Refining a minibinder against a bacterial PIN domain nuclease

We start with a helical minibinder of 92 residues, set against one face of a bacterial PIN domain nuclease.

Here is the target: MRLLLDTQVALWWLTASPRLSKSSRELMVRSPCAVSVASVWEVDLKHRLGKLPIAPGRFRDEMRSAGATVLSVIDEHVLTRVKAAESHRDPFDRLLLSVAEAENFVLLTADTALIALGRQEPRLPIRNA

And here is the starting design: MSEEVRKAYMELLSPEDRLTLLGMEDDSFKGSDLEKIKEKQEERLRSLRERYEKKVKEAKSEEERRAYEKAYRKVMRKLNEFFERIIKEKAQ

Computed backbone of the complex, before any changes:
């Protein structure tokens, strides 16, 4: 199983947040993990707005140090459409799900709307963190 | 990075070390003088060494011991780089 981490899960992992479940931490240890540059961009946006004290370069560097692959965003990621997710409001989440589909990852997420979508469409590559 | 090294790296990082490397403690260092920052550096490296030594003693294979050694060197370098940067910025 190859894991793509959403931004929140990646932040929980890096900060040792108790919000990240023990089972998710164990899964992440034994599974190849990736994070998209889209998450680095989301961190940058929140950091510039004063909503996140972590600079995007630090986030990227610590993800690499923890052994995650940092994936560039390529045209295939943008062009892959997941129709069931088109009504989801968060454009970063929509892009991350498209990356997971295009690259054959399982998106590890704590977003309740995405988790609910995965229950409604079990073929989608969504896993509850 | 192998699974063992990745596991060792994340295990050797204390919660405090993780925040430090993410830059989340920069504001707290703004109010500290150089002597206190250097003392904190020594304390953090000593604590890291103690965690490393404990893990090596508990290790069940040579592969695991080597993974902790690689992880220890990486965490030590990153913490030193952080503190050296803060000390340099404070001295200006």

The binder's first helix lies across target W13, V29 and the stretch from E62 to G67. Its second and third helices cover target L14, A16, P53 and I54, while its fifth brings lysines up to target E62 and S65. Every structure and binding verdict here is computed, with no experiment behind it. Each new design is built from, and compared with, the best so far, which we call the working design.

Design 1. We begin with L19Y, in the binder's second helix, where the leucine has no lasting contact with the target. Predicted engagement of the target intensifies, and this becomes the working design. The tyrosine rests against target T15, and binder R18 gains a hydrogen bond to the backbone of target L14. The longer, aromatic side chain probably reaches surface that leucine leaves uncovered.

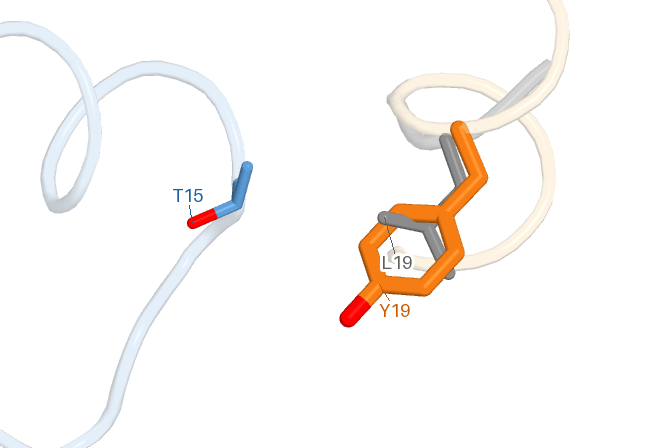
L19Y beside target T15, with the old side chain in gray, the new one in orange and target residues in blue. Dashes in these pictures mark polar contacts in a single prediction; the description keeps to bonds found in a majority of the models.

Design 2. P15K replaces a proline in the same helix that also makes no consistent contact. The variant is predicted to enhance affinity, so we carry it forward. The lysine only grazes target T15 and A16, which is too little to explain the gain. Removing proline's constraint on the backbone may contribute.

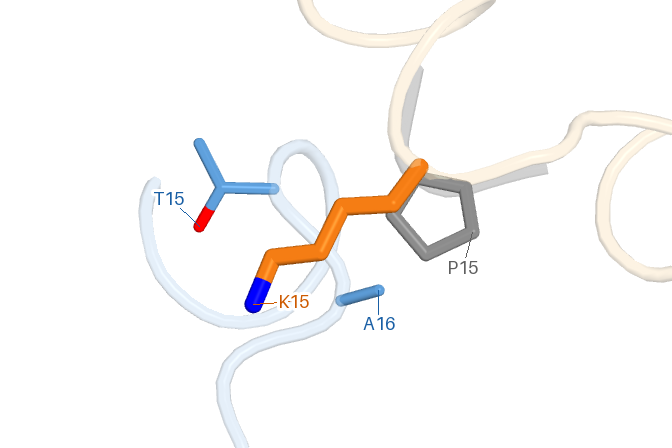
P15K with target T15 and A16.

Design 3. Next is L22W, also in the second helix, where the leucine nestles among target L14, I54 and E62. The modelled complex seems far more loosely bound, and we set the mutation aside. The binder can no longer be placed reliably, so we have no new contacts to read. Tryptophan is plausibly too bulky for the space.

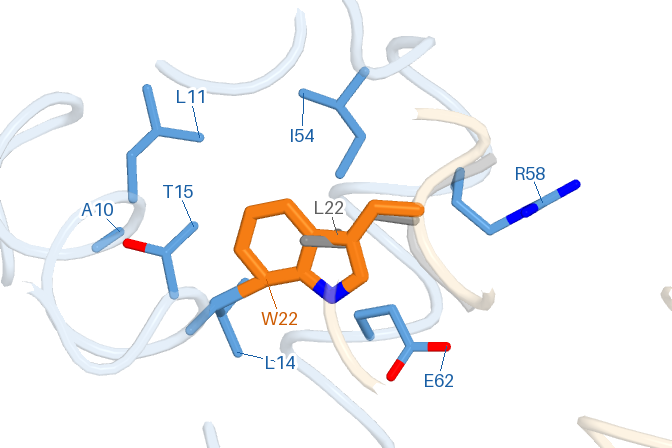
L22W with target residues including L14, I54, R58 and E62.

Design 4. R18S changes a second-helix arginine that hydrogen-bonds to the backbone of target W13 and L14 and leans on A16. Predicted engagement wanes, and the arginine stays. Serine keeps a bond to L14 but loses W13 and A16, and binder M1 leaves target G67. A short polar group apparently does only part of the job of arginine's long chain and multiple hydrogen-bond donors.

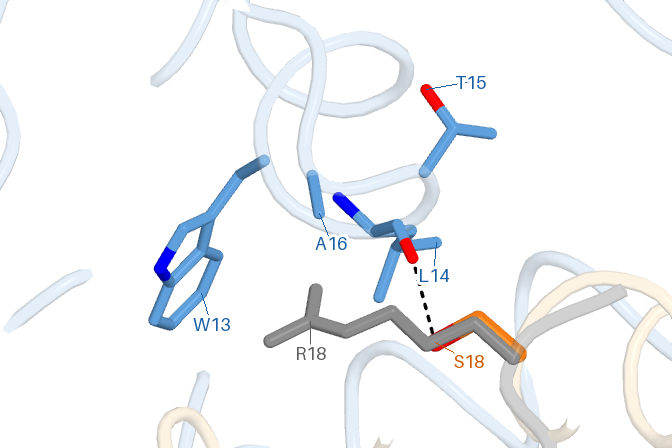
R18S with target W13, L14, T15 and A16.

Design 5. E3P takes us to the start of the first helix, where the glutamate lies against target V29 and R30. This variant is predicted to enhance affinity, and it joins L19Y/P15K in the working design. Proline touches only V29, and binder Y9 loses its hydrogen bond to target E62, but binder R6 picks up bonds to the backbone of target M28, A66 and G67. Proline is often comfortable in a helix's first turn, and here it may help position R6.

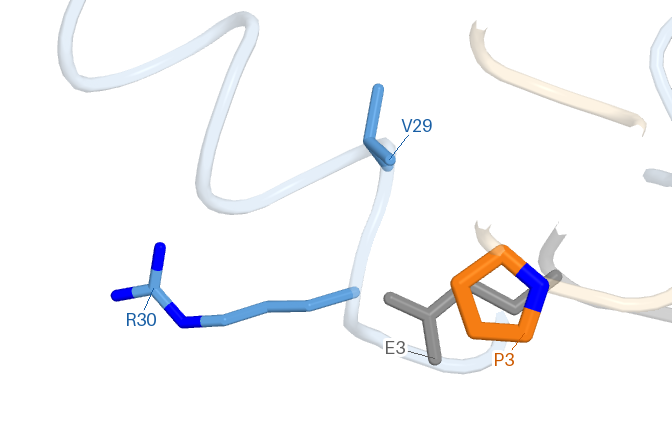
E3P with target V29 and R30.

Design 6. Further along that helix, Y9M replaces a tyrosine that covers target S65 and A66. The complex is predicted to be much more loosely bound, so we keep the tyrosine. The model yields no trustworthy binding arrangement. One possibility is that a flexible methionine cannot supply the broad, rigid surface of a ring.

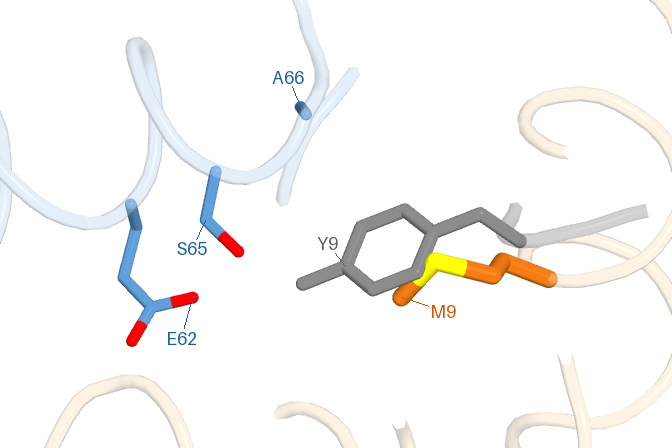
Y9M with target E62, S65 and A66.

Design 7. K74Y is in the fifth helix, where the lysine touches target S65 and hydrogen-bonds to its backbone. Computed engagement wanes, and the working design is unchanged. Tyrosine still touches and bonds to S65, but the bond is no longer to the backbone. Lysine's flexible, positive tip may be better suited to a backbone oxygen near the end of a target helix.

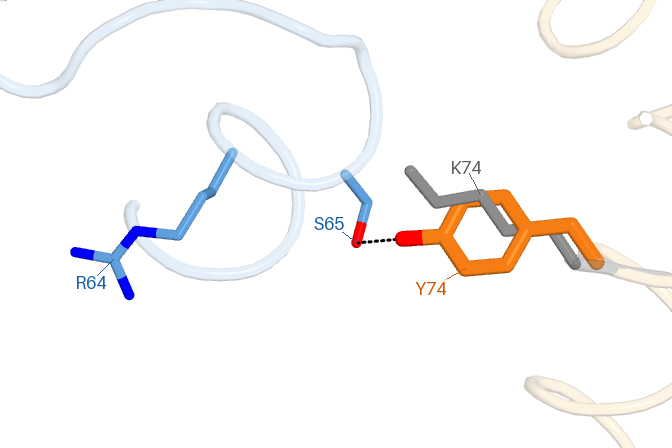
K74Y with target R64 and S65.

Design 8. With R18G we return to the arginine that holds the backbone of target W13 and L14 and lies against L14 and A16. The variant is predicted to lower affinity sharply, and we drop it. Glycine just brushes target L14 and T15, and binder R6 loses its bonds to target A66 and G67. Removing this side chain seems to unsettle the interface well beyond its own neighbors.

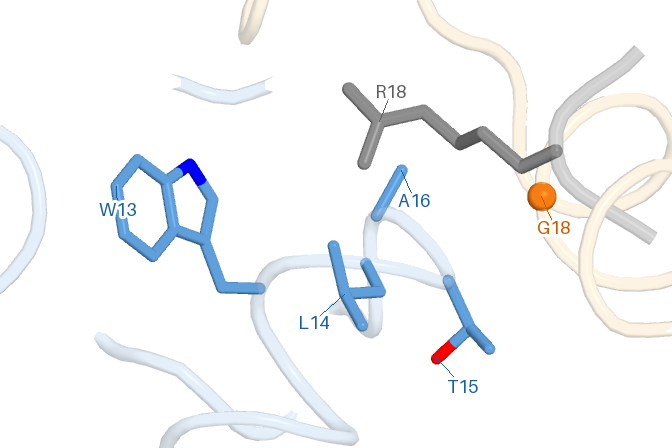
R18G with target W13, L14, T15 and A16.

Design 9. M10W alters a first-helix methionine that sits against target W13 and A66. The modelled complex seems more loosely bound, so methionine remains. Tryptophan keeps both contacts and adds target L14, yet binder R6 loses its bonds to the backbone of target M28, A66 and G67. The large ring may nudge the helix out of place, gaining local contact at the expense of hydrogen bonds nearby.

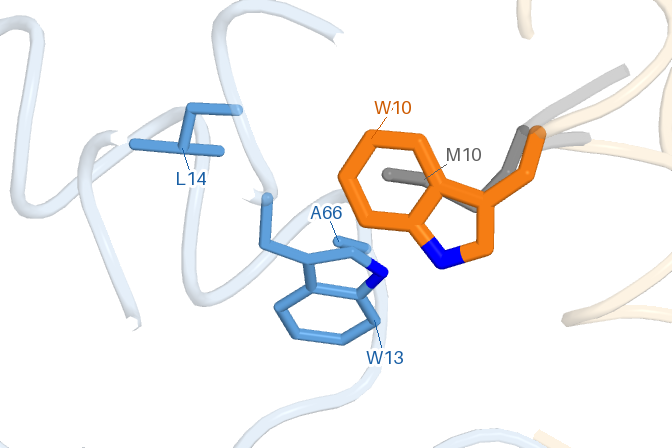
M10W with target W13, L14 and A66.

Design 10. Y9F removes just the hydroxyl from the tyrosine over target S65 and A66. Predicted engagement wanes, and we do not keep the mutation. Phenylalanine covers the same residues, and the backbone of binder L21 even gains a bond to target R58, so the contacts do not explain the loss. The hydroxyl may still matter near target E62, although the working design shows no bond there.

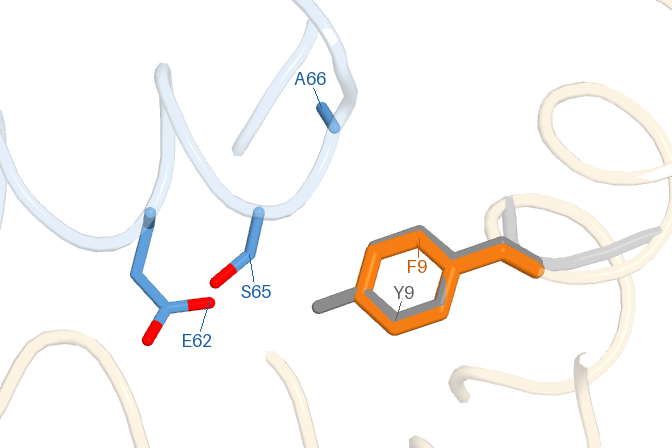
Y9F with target E62, S65 and A66.

Design 11. K7R exchanges one positive residue for another in the first helix, where the lysine touches target V29. The variant is predicted to roughly preserve affinity, and the working design retains lysine. Arginine keeps the V29 contact and adds a salt bridge to target E26. That pair may be too exposed to water to add much.

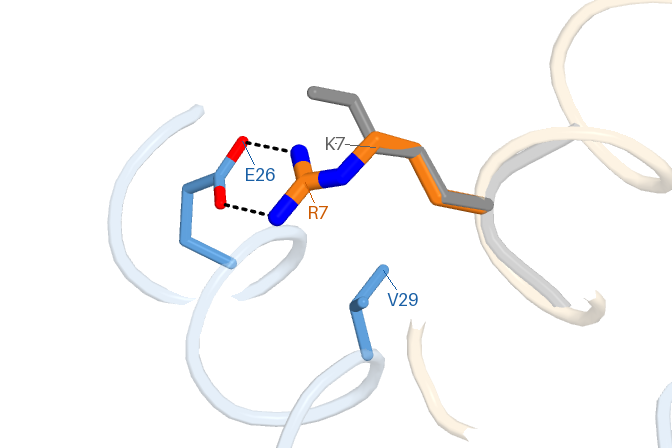
K7R with target E26 and V29.

Design 12. K74T revisits the lysine that bonds to the backbone of target S65. The complex is predicted to be more loosely bound, and the lysine stays. Threonine makes no persistent contact, and binder K78 no longer rests against S65, though binder Y9 regains its bond to target E62. Threonine is probably too short; like tyrosine, it fails to reproduce the backbone bond.

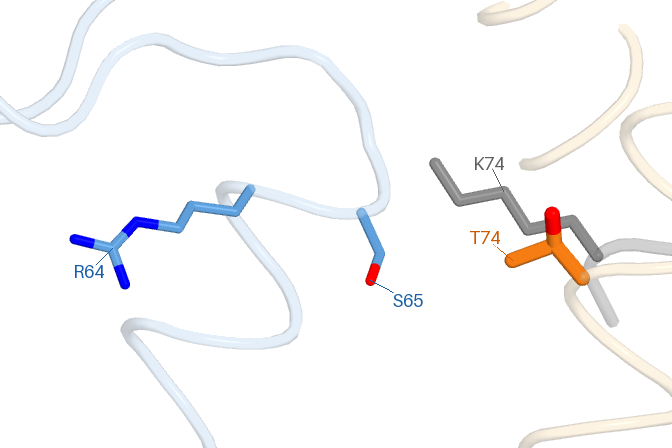
K74T with target R64 and S65.

Design 13. R18L puts a hydrophobic side chain in place of the arginine bonded to target W13 and L14. Predicted engagement falls steeply, and we discard it. Leucine still lies against target L14 and A16, but the backbone bonds disappear, as do those from binder R6 to target A66 and G67. Serine, which keeps some hydrogen bonding, costs less than glycine or leucine, suggesting that those bonds are central to this position.

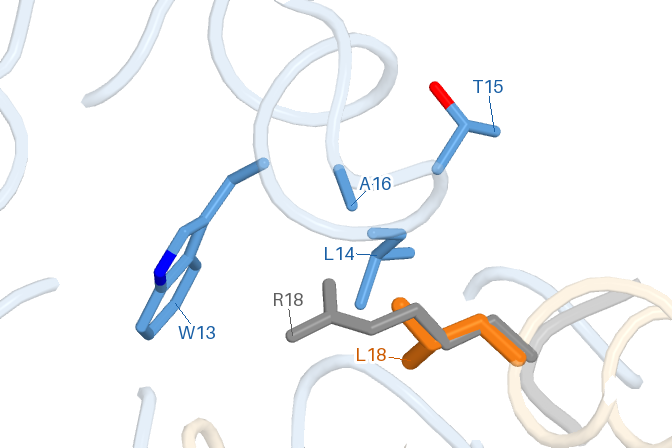
R18L with target W13, L14, T15 and A16.

Design 14. L22N swaps the leucine among target L14, I54 and E62 for a polar residue of similar size. The variant is predicted to lower affinity greatly and is not retained. Asparagine touches I54 and bonds to the backbone of L14, while binder R18 loses its own bond there and binder R6 lets go of target A66 and G67. An amide seems a poor substitute for hydrophobic contact at this spot.

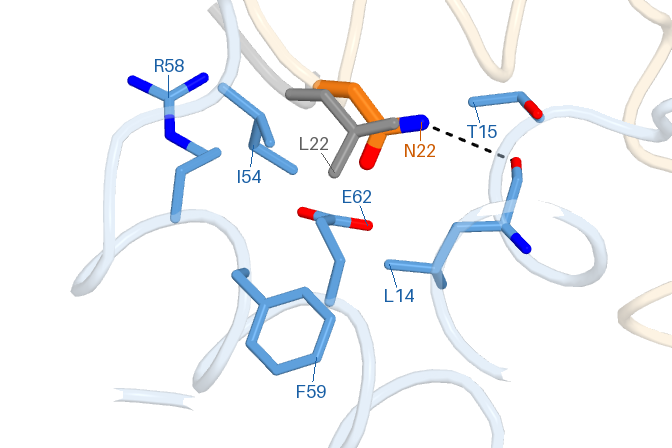
L22N with target residues including L14, I54, F59 and E62.

Design 15. L22F tries an aromatic ring in place of that same leucine. The modelled complex seems far more loosely bound, so we stay with leucine. Phenylalanine touches the same target residues, and the backbone of binder L21 bonds to target R58, but binder Y19 loses target T15 and binder M24 loses target I54. The ring may prop its neighbors away. With tryptophan and asparagine, this suggests that both shape and hydrophobicity matter here.

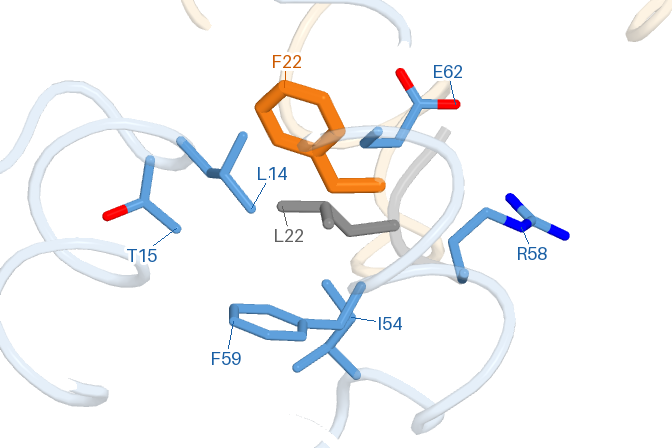
L22F with target residues including L14, T15, I54 and E62.

Design 16. Y9N places a small polar residue where tyrosine covers target S65 and A66. Computed engagement wanes markedly, and we keep the tyrosine. Asparagine bonds to target W13 and still touches A66, but leaves S65. Binder M10 gains target R25 and V29, while binder R6 loses its bonds to A66 and G67, which suggests a shifted helix. Since phenylalanine costs less than asparagine or methionine, the ring probably does much of the work.

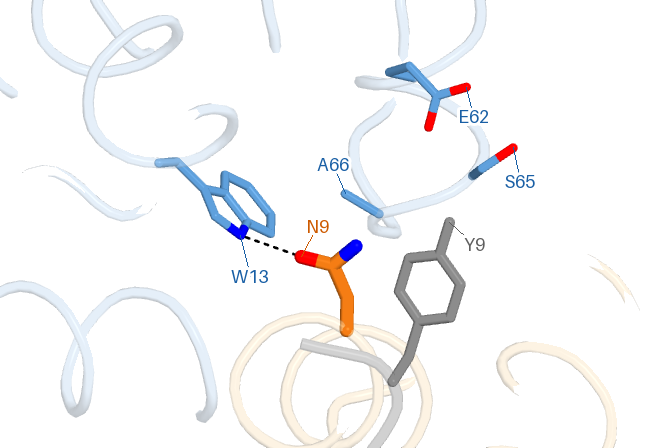
Y9N with target W13, E62, S65 and A66.

Design 17. V5L changes a first-helix valine that has no regular contact with the target. The variant is predicted to leave affinity about the same, and we do not carry it forward. Leucine makes no lasting contact either, presumably because this position is out of the target's reach.

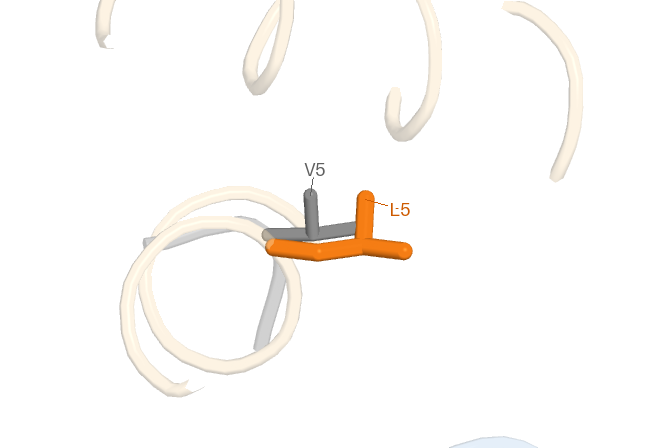
V5L, with no target residue near enough to be drawn.

Design 18. R6W replaces the first-helix arginine that touches target W13 and V29 and bonds to the backbone of target M28, V29, S31, A66 and G67. The complex is predicted to be much more loosely bound, and the arginine stays. Tryptophan rests against A66 and G67 with none of those bonds, and binder K74 loses its bond to target S65. Gains elsewhere, including binder Y9 bonding to target E62, do not compensate. A rigid indole probably cannot serve a cluster of backbone oxygens as arginine does.

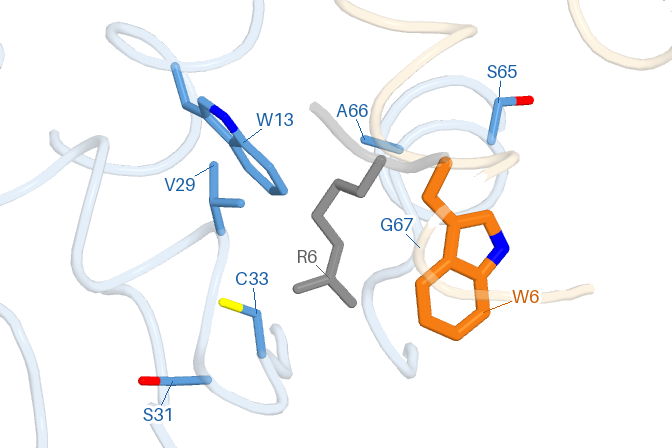
R6W with target residues including W13, V29, S31, A66 and G67.

Design 19. Y19F removes the hydroxyl from the tyrosine resting against target T15. Predicted engagement persists essentially unchanged, and the working design keeps tyrosine. Phenylalanine makes the same contact, suggesting that the ring is what counts here.

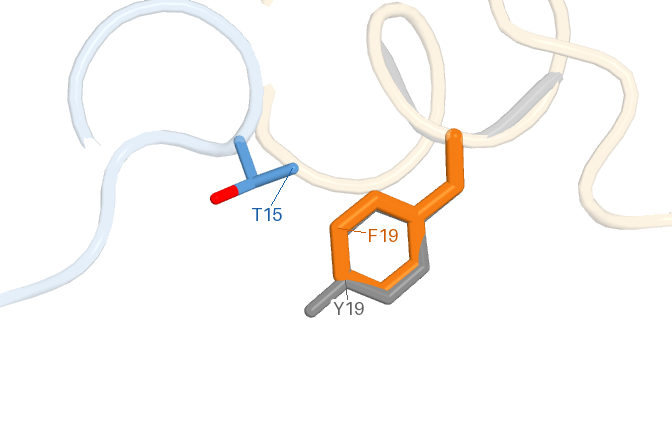
Y19F with target T15.

The best design overall is therefore design 5, carrying E3P/P15K/L19Y. It has a confidently modelled interface and is predicted to bind far better than the starting design.

Here is its sequence: MSPEVRKAYMELLSKEDRYTLLGMEDDSFKGSDLEKIKEKQEERLRSLRERYEKKVKEAKSEEERRAYEKAYRKVMRKLNEFFERIIKEKAQ

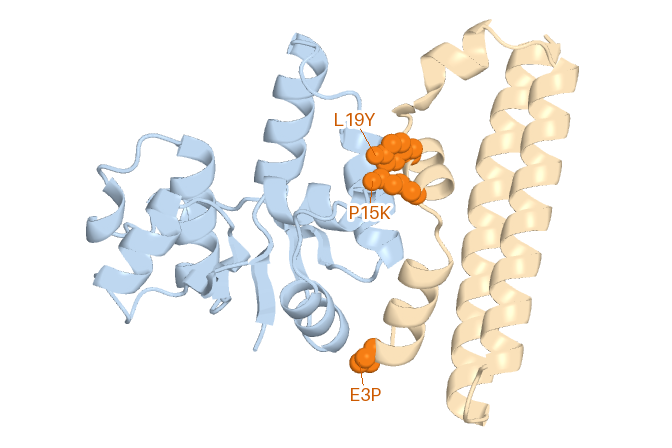
The final complex, with the target in pale blue, the binder in pale orange and the side chains that differ from the start as orange spheres.

So what does this target want from a binder? The predictions favor hydrogen bonds to its exposed backbone, delivered by long, positive side chains. Binder R6 serves the target backbone around V29 and A66, binder R18 serves target W13 and L14, and binder K74 makes a supporting bond to target S65. Every replacement tried at these positions lowers predicted binding.

Between those anchors, the predictions favor a close fit: leucine at binder position 22 against target L14 and I54, methionine at 10 against target W13 and A66, and tyrosine at 9 over target S65 and A66. At the edges, they favor an aromatic ring at binder position 19, proline at 3 and lysine over proline at 15, while positions 5 and 7 tolerate the conservative mutations tried. Binder K78 and D26 form modelled salt bridges with target E62 and R58, respectively, but their contribution is untested.

The predictions argue against extra bulk at binder positions 10 and 22, a polar amide at 22, and losing the ring at 9. They also caution against judging a mutation by its new contact alone, since several that add one lose the backbone bonds of binder R6 or R18 and are expected to bind less well.